# Substitutions in a minibinder against TsaE

The target is the bacterial tRNA threonylcarbamoyladenosine biosynthesis protein TsaE.

Target sequence: MEHSITIKDTADLDRAAGEFLKEIGERRLIAFYAPMGAGKTTFTTAICRRLGVADPVCSPTFTIVNEYVSADGEPVYHFDFYRITKPSEAIDIGLDDYLYSGSLCLMEWPENIEELLPEETLKVHIRVNPDFSRTVFWED

Starting binder: MPRPLRAIMRRRGGRRYLIGFVENPDGHFEEIAERVLDLDPGADEEELEEAIEEALEEFEEEAEEYDREHR

Predicted starting complex, target first:
């Protein structure tokens, strides 16, 4: 079954994040595939905000994973694998502990650790439309 | 030459920590350092990024020491 959410502009991010969270249901492993500049970090930040993360949310430019806590007291893990040059780096920092924790994992640049992704991982794509809106889409 | 440095940010006991890893001679990353990110209440994204950068600079010195010990 195919799903999509169109995000008109930055003012629409909160609505889109809420709809996304509703549609993924109980899934917790989310891998975002999109070109640089398509809005991966912007959308994942909106998801964190929608979950009530009170901490400042920053790009994981300097880190592989940033750990946050939702308003419900649940961990939220935000990954960026852009700088990973080999999957063993992710293994060594304990990626399995995060992926099998049952907590929400929002992964940017999952291509760099593709072979480590559990089969149940939801693969979500973002494209930039001709009018510069974004469409977030996936199949389940 | 410095070995690749990697970091993760965790929360423990209501505090945020940056944990630094360096590649050992066997090609595996191992933890070499940990720093508490001491941020004021209400700190914003830029302040968090600055704290991370400061901690990483300290980790680079520890990574250089690690390299000297494992030459």
């Amino acid at each position: 079954m195919e799903h999509s959410i169109t995000i008109k502009d930055t003012a629409d991010l909160d609505r889109a994040a809420g709809e996304f969270l509703k549609e993924i249901g109980e899934r917790r492993l989310i891998a975002f595939y999109a070109p640089m500049g398509a809005g991966k970090t912007t959308f994942t930040t909106a998801i964190c905000r929608r979950l009530g993360v009170a901490d400042p949310v920053c790009s994981p430019t300097f880190t592989i994973v940033n750990e946050y806590v939702s308003a419900d007291g649940e961990p939220v893990y935000h990954f960026d694998f852009y700088r990973i040059t080999k999957p063993s780096e992710a293994i060594d920092i304990g990626l399995d502990d995060y992926l099998y924790s049952g907590s929400l994992c929002l992964m940017e640049w999952p291509e760099n650790i593709e072979e480590l992704l559990p089969e149940e991982t939801l693969k979500v794509h973002i494209r930039v439309n001709p009018d510069f809106s974004r469409t977030v889409f996936w199949e389940d | 030459m410095p070995r690749p440095l990697r970091a993760i940010m965790r929360r423990r006991g209501g505090r945020r920590y940056l944990i630094g890893f360096v590649e050992n001679p066997d090609g595996h990353f191992e933890e070499i350092a940990e720093r508490v990110l001491d941020l004021d209440p209400g700190a914003d994204e830029e302040e968090l990024e600055e704290a991370i950068e400061e901690a990483l600079e300290e980790f680079e010195e520890e990574a250089e020491e690690y390299d000297r010990e494992h030459r």

Every structure and binding outcome described here is computed rather than measured.

## F29D

Q: Does predicted binding go up, go down or stay flat after F29D?

A: Far down. In the starting design, our first parent, F29 on strand 3 rests against target E89 and D92. Aspartate keeps the backbone hydrogen bond to D92 but loses E89 and brings a negative charge close to D92. Repulsion and the missing ring probably both hurt. The parent stays.

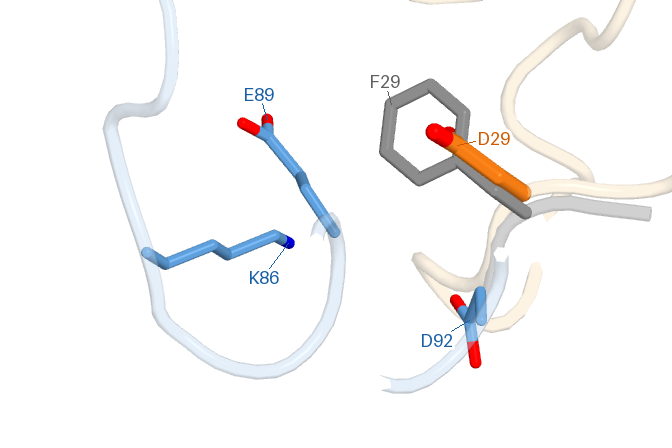
F29D is shown with the old side chain in gray, the new one in orange, and target K86, E89 and D92 in blue. Each close-up shows one of several predicted models, with close polar atoms joined by dashes; a bond that most other predictions lack is treated as absent in the text.

## A7L/L48V/E49S/E53Q

Q: Is the A7L/L48V/E49S/E53Q variant predicted to bind better than the parent?

A: No, it is predicted to bind more poorly. On strand 1, L7 adds contact with target F62 and T63. In the helix, Q53 reaches target F62, V48 still meets target P56 and C58, and S49 lets go of C58. Binder M9 also loses target Y68. The gains apparently fail to offset the losses, and the variant is dropped.

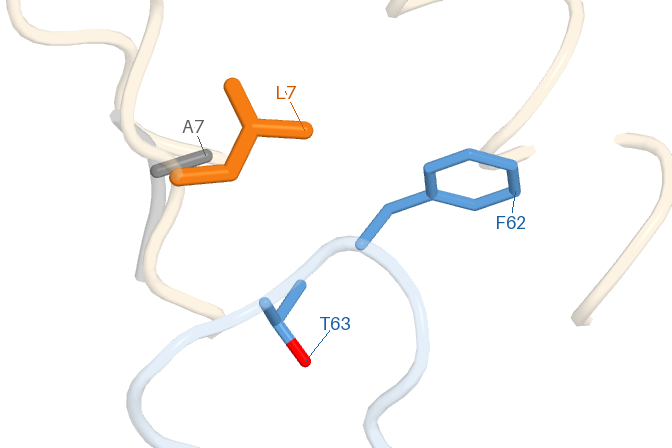
A7L is shown with target F62 and T63.

## A7G/R16M/E45D/L48M

Q: Would A7G/R16M/E45D/L48M make a stronger or weaker candidate for binding?

A: Weaker, by prediction. G7 keeps its backbone bond to target I64, though glycine may loosen the strand. M16 on strand 2 only grazes target D55, which the arginine leaned against. In the helix, D45 trades target C58 for a salt bridge to target R49 and a hydrogen bond to the target's V57 backbone, while M48 keeps the leucine's partners. No single cause is isolated, and the parent stays.

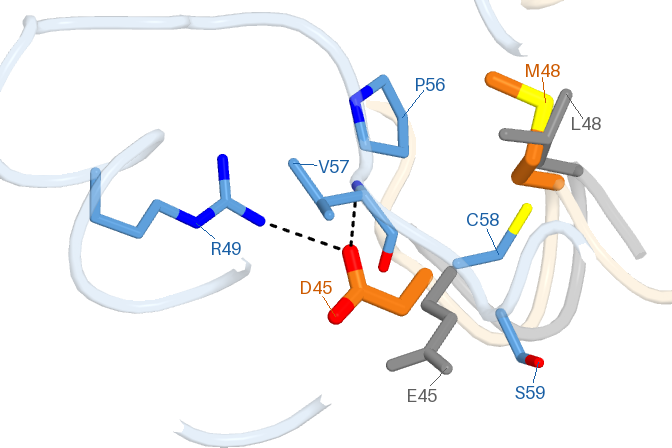
E45D and L48M are shown with target R49, P56, V57, C58 and S59.

## E45A

Q: If E45A goes into the binder, is the complex more or less stable?

A: More stable, as modelled. This helix position touches target C58 both before and after, so the contacts do not explain the gain. Alanine favors helices and may suit this uncharged partner better than an acid does. The variant becomes the parent.

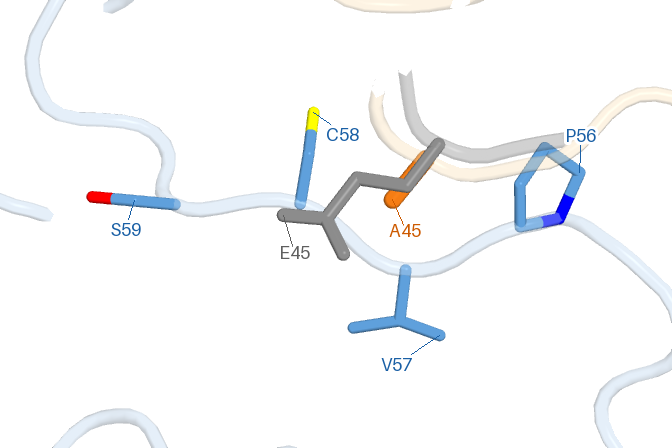
E45A is shown with target P56, V57, C58 and S59.

## E53R

Q: Can E53R be regarded as beneficial for engaging the target?

A: No, it is predicted to be inconsequential. The helix glutamate only brushes target F62, and the arginine finds no lasting partner, so reversing the charge disturbs little. The parent is kept.

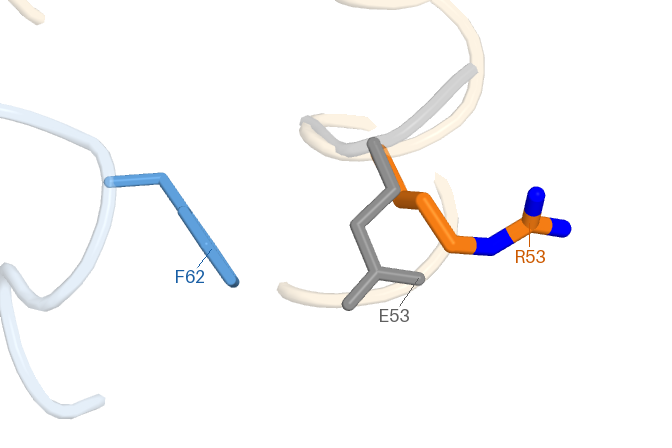
E53R is shown with target F62.

## P2H/R6L/E53R/L56Y

Q: Up, down or flat: where does binding go after P2H/R6L/E53R/L56Y?

A: Up, in the prediction. Y56 settles against target F62, which the parent's leucine only skims, and hydrogen bonds to target R83. Binder R53 and I52 also close around that ring. On strand 1, L6 stays against target I64 and replaces a salt bridge to target E89 with simple contact. H2 has no steady partner, and binder H28 loses target D92.

Better enclosure of target F62 is a plausible reason, though the credit cannot be divided. All four substitutions enter the parent.

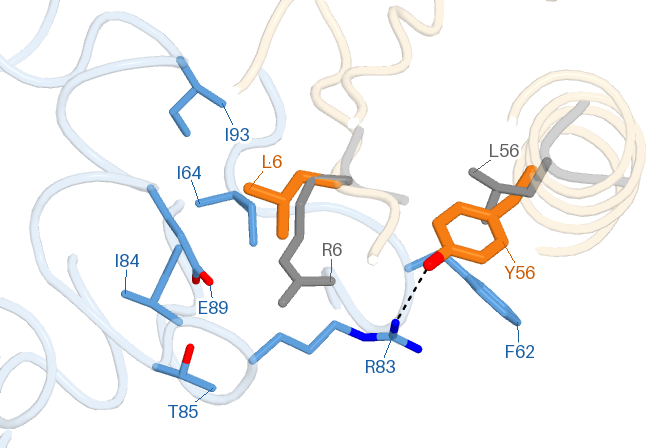
R6L and L56Y are shown with target F62, I64, R83, I84, T85, E89 and I93.

## F29I/L48K/E49L/Y56F

Q: Does the F29I/L48K/E49L/Y56F version bind better than the parent?

A: No, its computed binding is far poorer. F56 keeps target F62 but lacks the hydroxyl that bonded to target R83. I29 retains the phenylalanine's partners, though a branched chain may cover them less well than a ring. L49 stays on target C58, and K48 even adds a hydrogen bond to the backbone of target P56. The contacts only partly explain so large a drop. The parent stays.

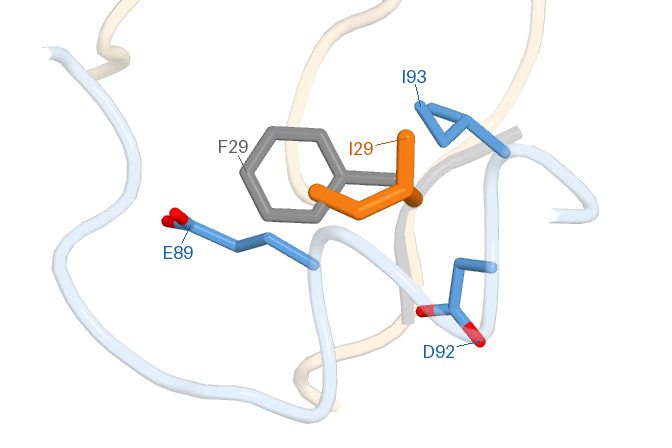
F29I is shown with target E89, D92 and I93.

## F29L/A43K/E49T/Y56I

Q: Is F29L/A43K/E49T/Y56I a stronger or weaker candidate?

A: Much weaker, the prediction suggests. L29 keeps the old contacts, loop residue K43 still just grazes target P56, and T49 shifts from target C58 to F62. I56 cannot hydrogen bond to target R83, and binder E23 ends up near the like charge of target E89. Like the previous variant, this one removes the ring at 29, the glutamate at 49 and the hydroxyl at 56, so any of them could matter. It is discarded.

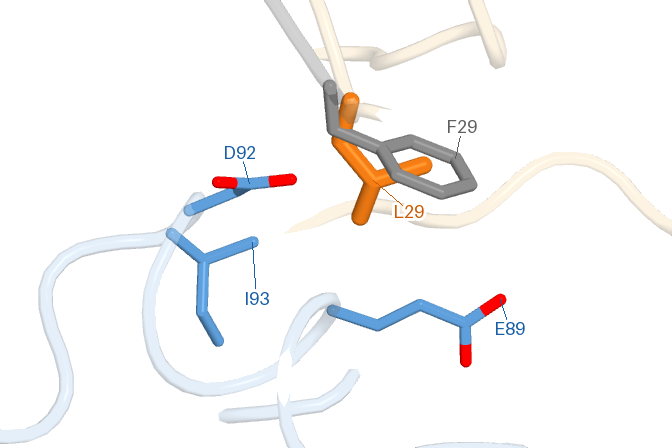
F29L is shown with target E89, D92 and I93.

## E23L/F29W/A43P/D44T

Q: Would E23L/F29W/A43P/D44T make the complex more or less stable?

A: Less stable, as computed. L23 on strand 2 gives up the salt bridge to target K86. W29 adds a hydrogen bond to target E89, and in the loop P43 meets target P56 while T44 hardly reaches it. Meanwhile binder L6, I8 and A45 lose target E89, I93 and C58, respectively. The bulky tryptophan may shift the fit, but it is not tested alone. The parent is unchanged.

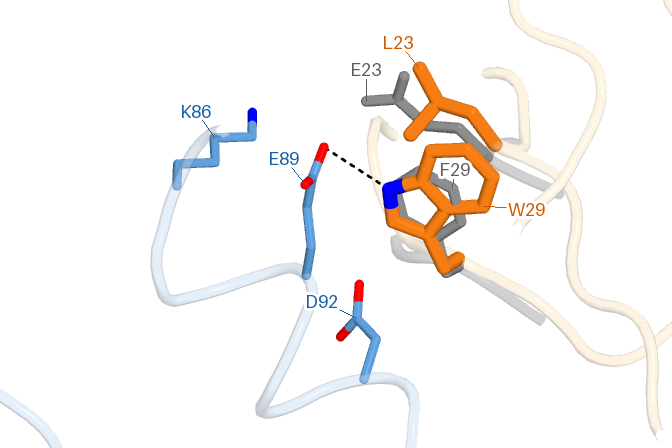
F29W and E23L are shown with target K86, E89 and D92.

## R16P/F29Y/D44T/I52Q

Q: Is R16P/F29Y/D44T/I52Q beneficial for engaging the target?

A: Yes, it is predicted to be beneficial. Y29 preserves the ring's contacts and adds a hydrogen bond to target E89. In the helix, Q52 likewise keeps target F62 and adds a hydrogen bond to target N66. P16 surrenders a salt bridge to target D55, against which binder R11 now lies, and T44 remains peripheral. Binder L18 gains target T63, and binder E49 bonds to target T61.

Adding polar bonds while preserving close contact may be what helps, although no substitution is isolated. This variant becomes the parent.

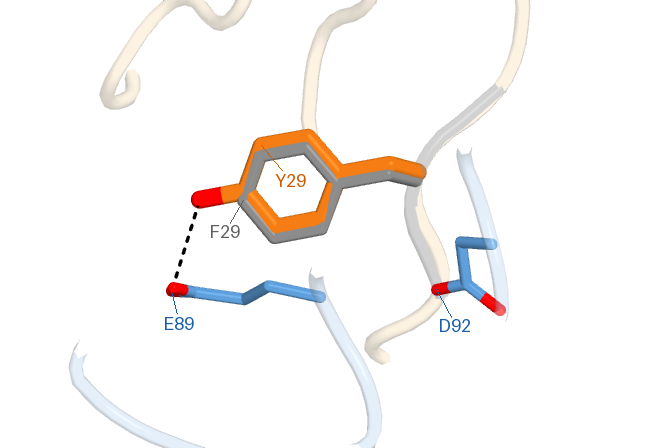
F29Y is shown with target E89 and D92.

## I8V/E23L/E62L/E65R

Q: Does binding rise, fall or hold after I8V/E23L/E62L/E65R?

A: Predicted binding holds about level. The smaller V8 on strand 1 still reaches target V65 and I93, and binder helix positions 62 and 65 make no steady contact. L23 loses the bridge to target K86, and binder Y29 its bond to target E89. A regained hydrogen bond from binder H28 to target D92 may compensate. The parent is retained.

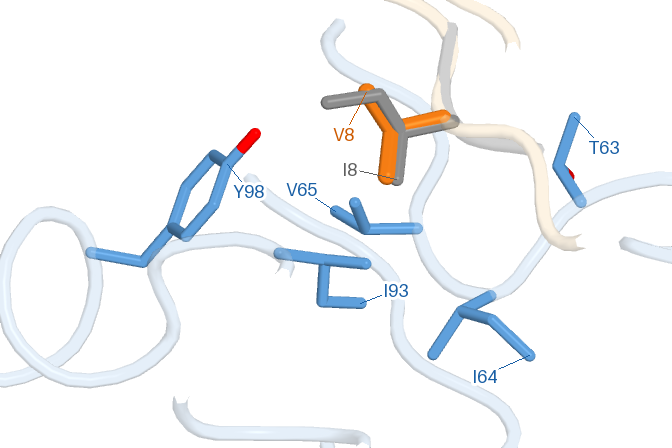
I8V is shown with target T63, I64, V65, I93 and Y98.

## R11V/E23D/E49I/Q52R

Q: Is the R11V/E23D/E49I/Q52R variant a better binder than the parent?

A: No, it is expected to be far poorer. R11 on strand 1 forms a salt bridge with target D55 and lies along target E67 and Y68, whereas valine holds only E67. The shorter D23 misses target K86, and I49 loses target T61 and F62. R52 adds hydrogen bonds to target T63 and the S59 backbone without rescuing the variant. Since the previous variant tolerates losing the K86 bridge, binder R11 and E49 seem the costlier losses. Nothing is carried forward.

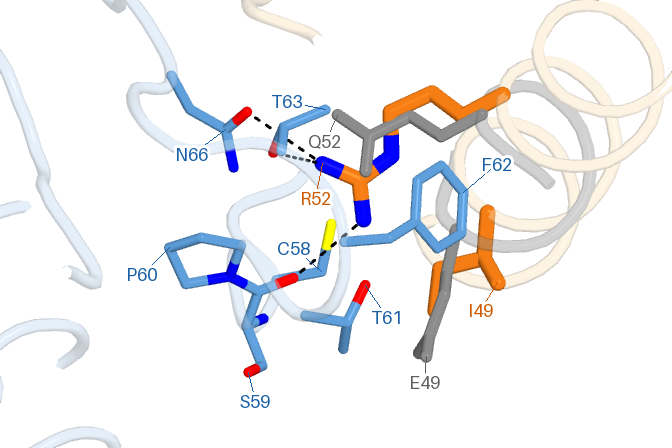
Q52R and E49I are shown with target C58, S59, P60, T61, F62, T63 and N66.

## I8V/R11M/Y29W/Q52K

Q: Would I8V/R11M/Y29W/Q52K be a stronger or weaker candidate?

A: Far weaker, as modelled. M11, like valine, keeps target E67 but loses D55 and Y68. W29 lacks the tyrosine's hydrogen bond to target E89, and V8 keeps its partners. K52 gains target C58 and T63, while binder A45 loses target C58 and binder E49 loses target T61 and F62. Suspicion again falls on replacing R11, though both variants that do so also put a positive charge at 52. The parent stays.

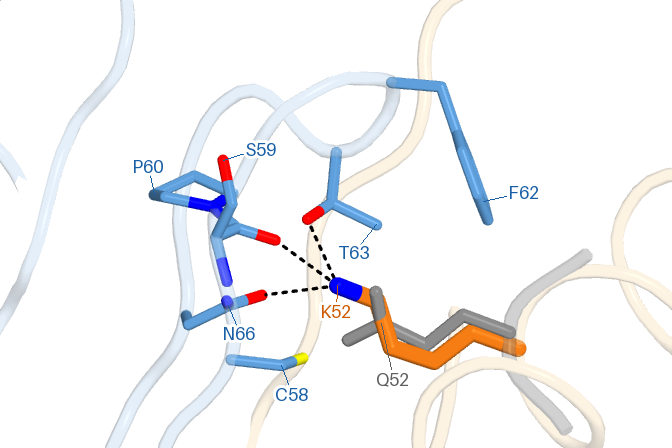
Q52K is shown with target C58, S59, P60, F62, T63 and N66.

## E64D

Q: With E64D in the binder, is the complex more or less stable?

A: About equally stable, by prediction. The substitution shortens a helix side chain while keeping its charge, and neither version has a steady partner on the target. It is not adopted.

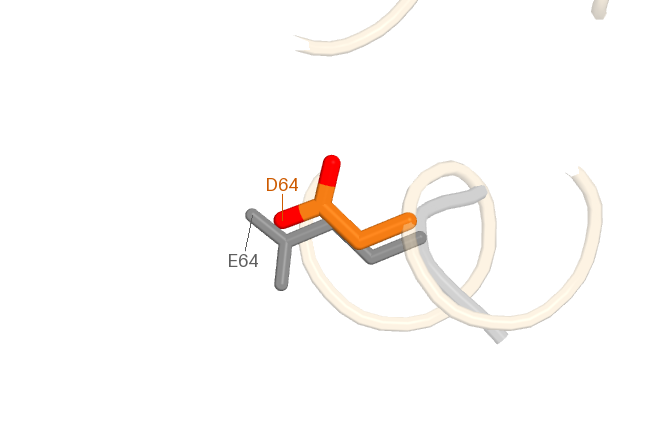
E64D is shown, with no target residue close enough to draw.

## D40P

Q: Can D40P be counted as a benefit to binding?

A: No, its computed effect is negligible. This loop position makes no lasting target contact with either side chain, and the loop seems to accommodate proline's rigidity. The parent is kept.

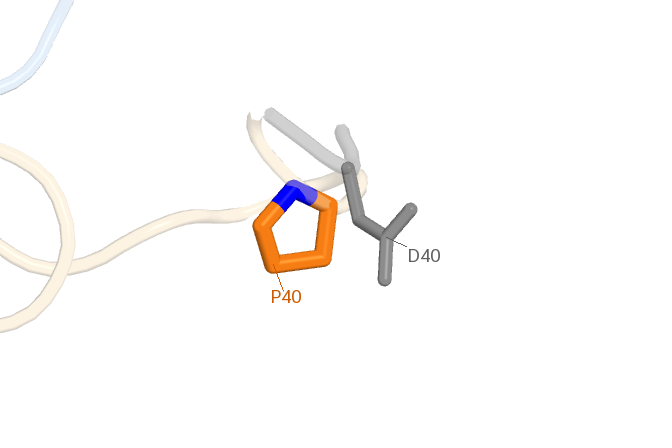
D40P is shown, with no target residue within drawing range.

## M1L

Q: Is binding up, down or flat after M1L?

A: Flat, in the prediction. One hydrophobic residue replaces another at the binder's N-terminus, where neither steadily engages the target. The parent stays.

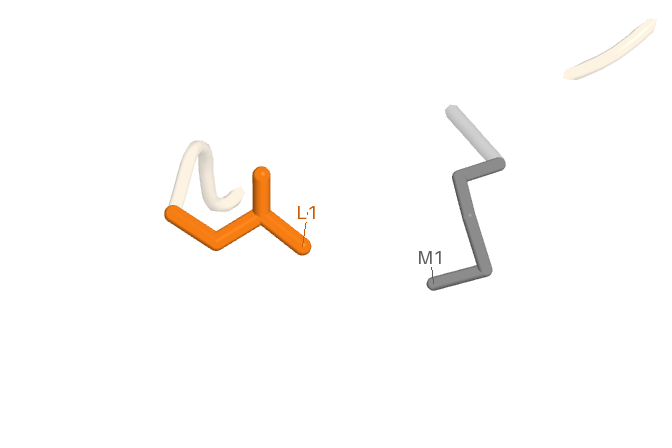
M1L is shown with the old binder laid onto the new pose and no target residue near enough to draw.

## M9Q/R10I/G27R/Q52A

Q: Does M9Q/R10I/G27R/Q52A give a better binder than the parent?

A: No, it is predicted to be far poorer. The variant cannot be placed reliably on the target, so its new contacts are unknown. In the parent, M9 pairs its backbone with target V65 and E67 and rests against N66 and Y68. Binder R10 forms a salt bridge to target E67 and touches Y98, binder Q52 engages target F62 and N66, and binder G27 skims target D92. Changing so many interface side chains together plausibly undermines the fit. The variant is set aside.

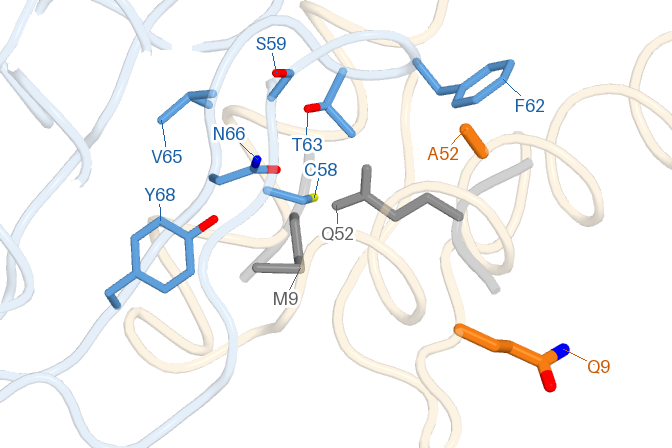
M9Q and Q52A are shown on the variant laid onto the parent's pose, with target C58, S59, F62, T63, V65, N66 and Y68.

## The resulting design

The best design overall carries P2H/R6L/R16P/F29Y/D44T/E45A/I52Q/E53R/L56Y. It is predicted to bind far better than the start, through a confidently modelled interface.

Final binder: MHRPLLAIMRRRGGRPYLIGFVENPDGHYEEIAERVLDLDPGATAEELEEAQREAYEEFEEEAEEYDREHR

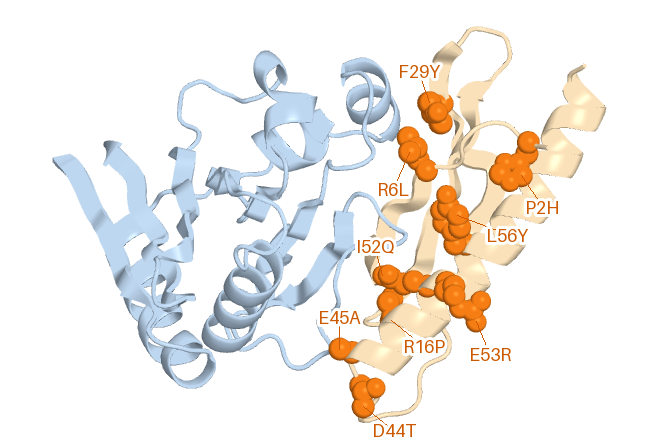
The whole final complex is shown with the target in pale blue, the binder in pale orange, and side chains that differ from the start as orange spheres.

## What TsaE wants from a binder

The predictions favor a binder strand whose backbone, at positions 7, 9 and 11, bonds to target I64, V65 and E67. Hydrophobic side chains at binder 6, 8 and 21 cover the nonpolar patch of target I64, V65 and I93, and binder M9 lies against target N66 and Y68. Arginines at binder 10 and 11 complement the acidic target residues E67 and D55.

Around this strand, the favored side chains combine close contact with a hydrogen bond. Binder Y29 does both at target E89. In the helix, E49, Q52 and Y56 join R53 around target F62 while bonding to target T61, N66 and R83, respectively. Near target P56 and C58, the best design has leucine at binder 48 and a small alanine at 45, the only gain traced to a single substitution.

The predictions argue most directly against aspartate at binder 29, beside target D92. With less certainty, because the substitutions come in groups, they disfavor aliphatic residues or tryptophan at 29, uncharged replacements for R11, positive charges at 52 and loss of the Y56 hydroxyl. Single substitutions away from the interface change little, and extra contacts at one position are no guarantee of better predicted binding when others are lost.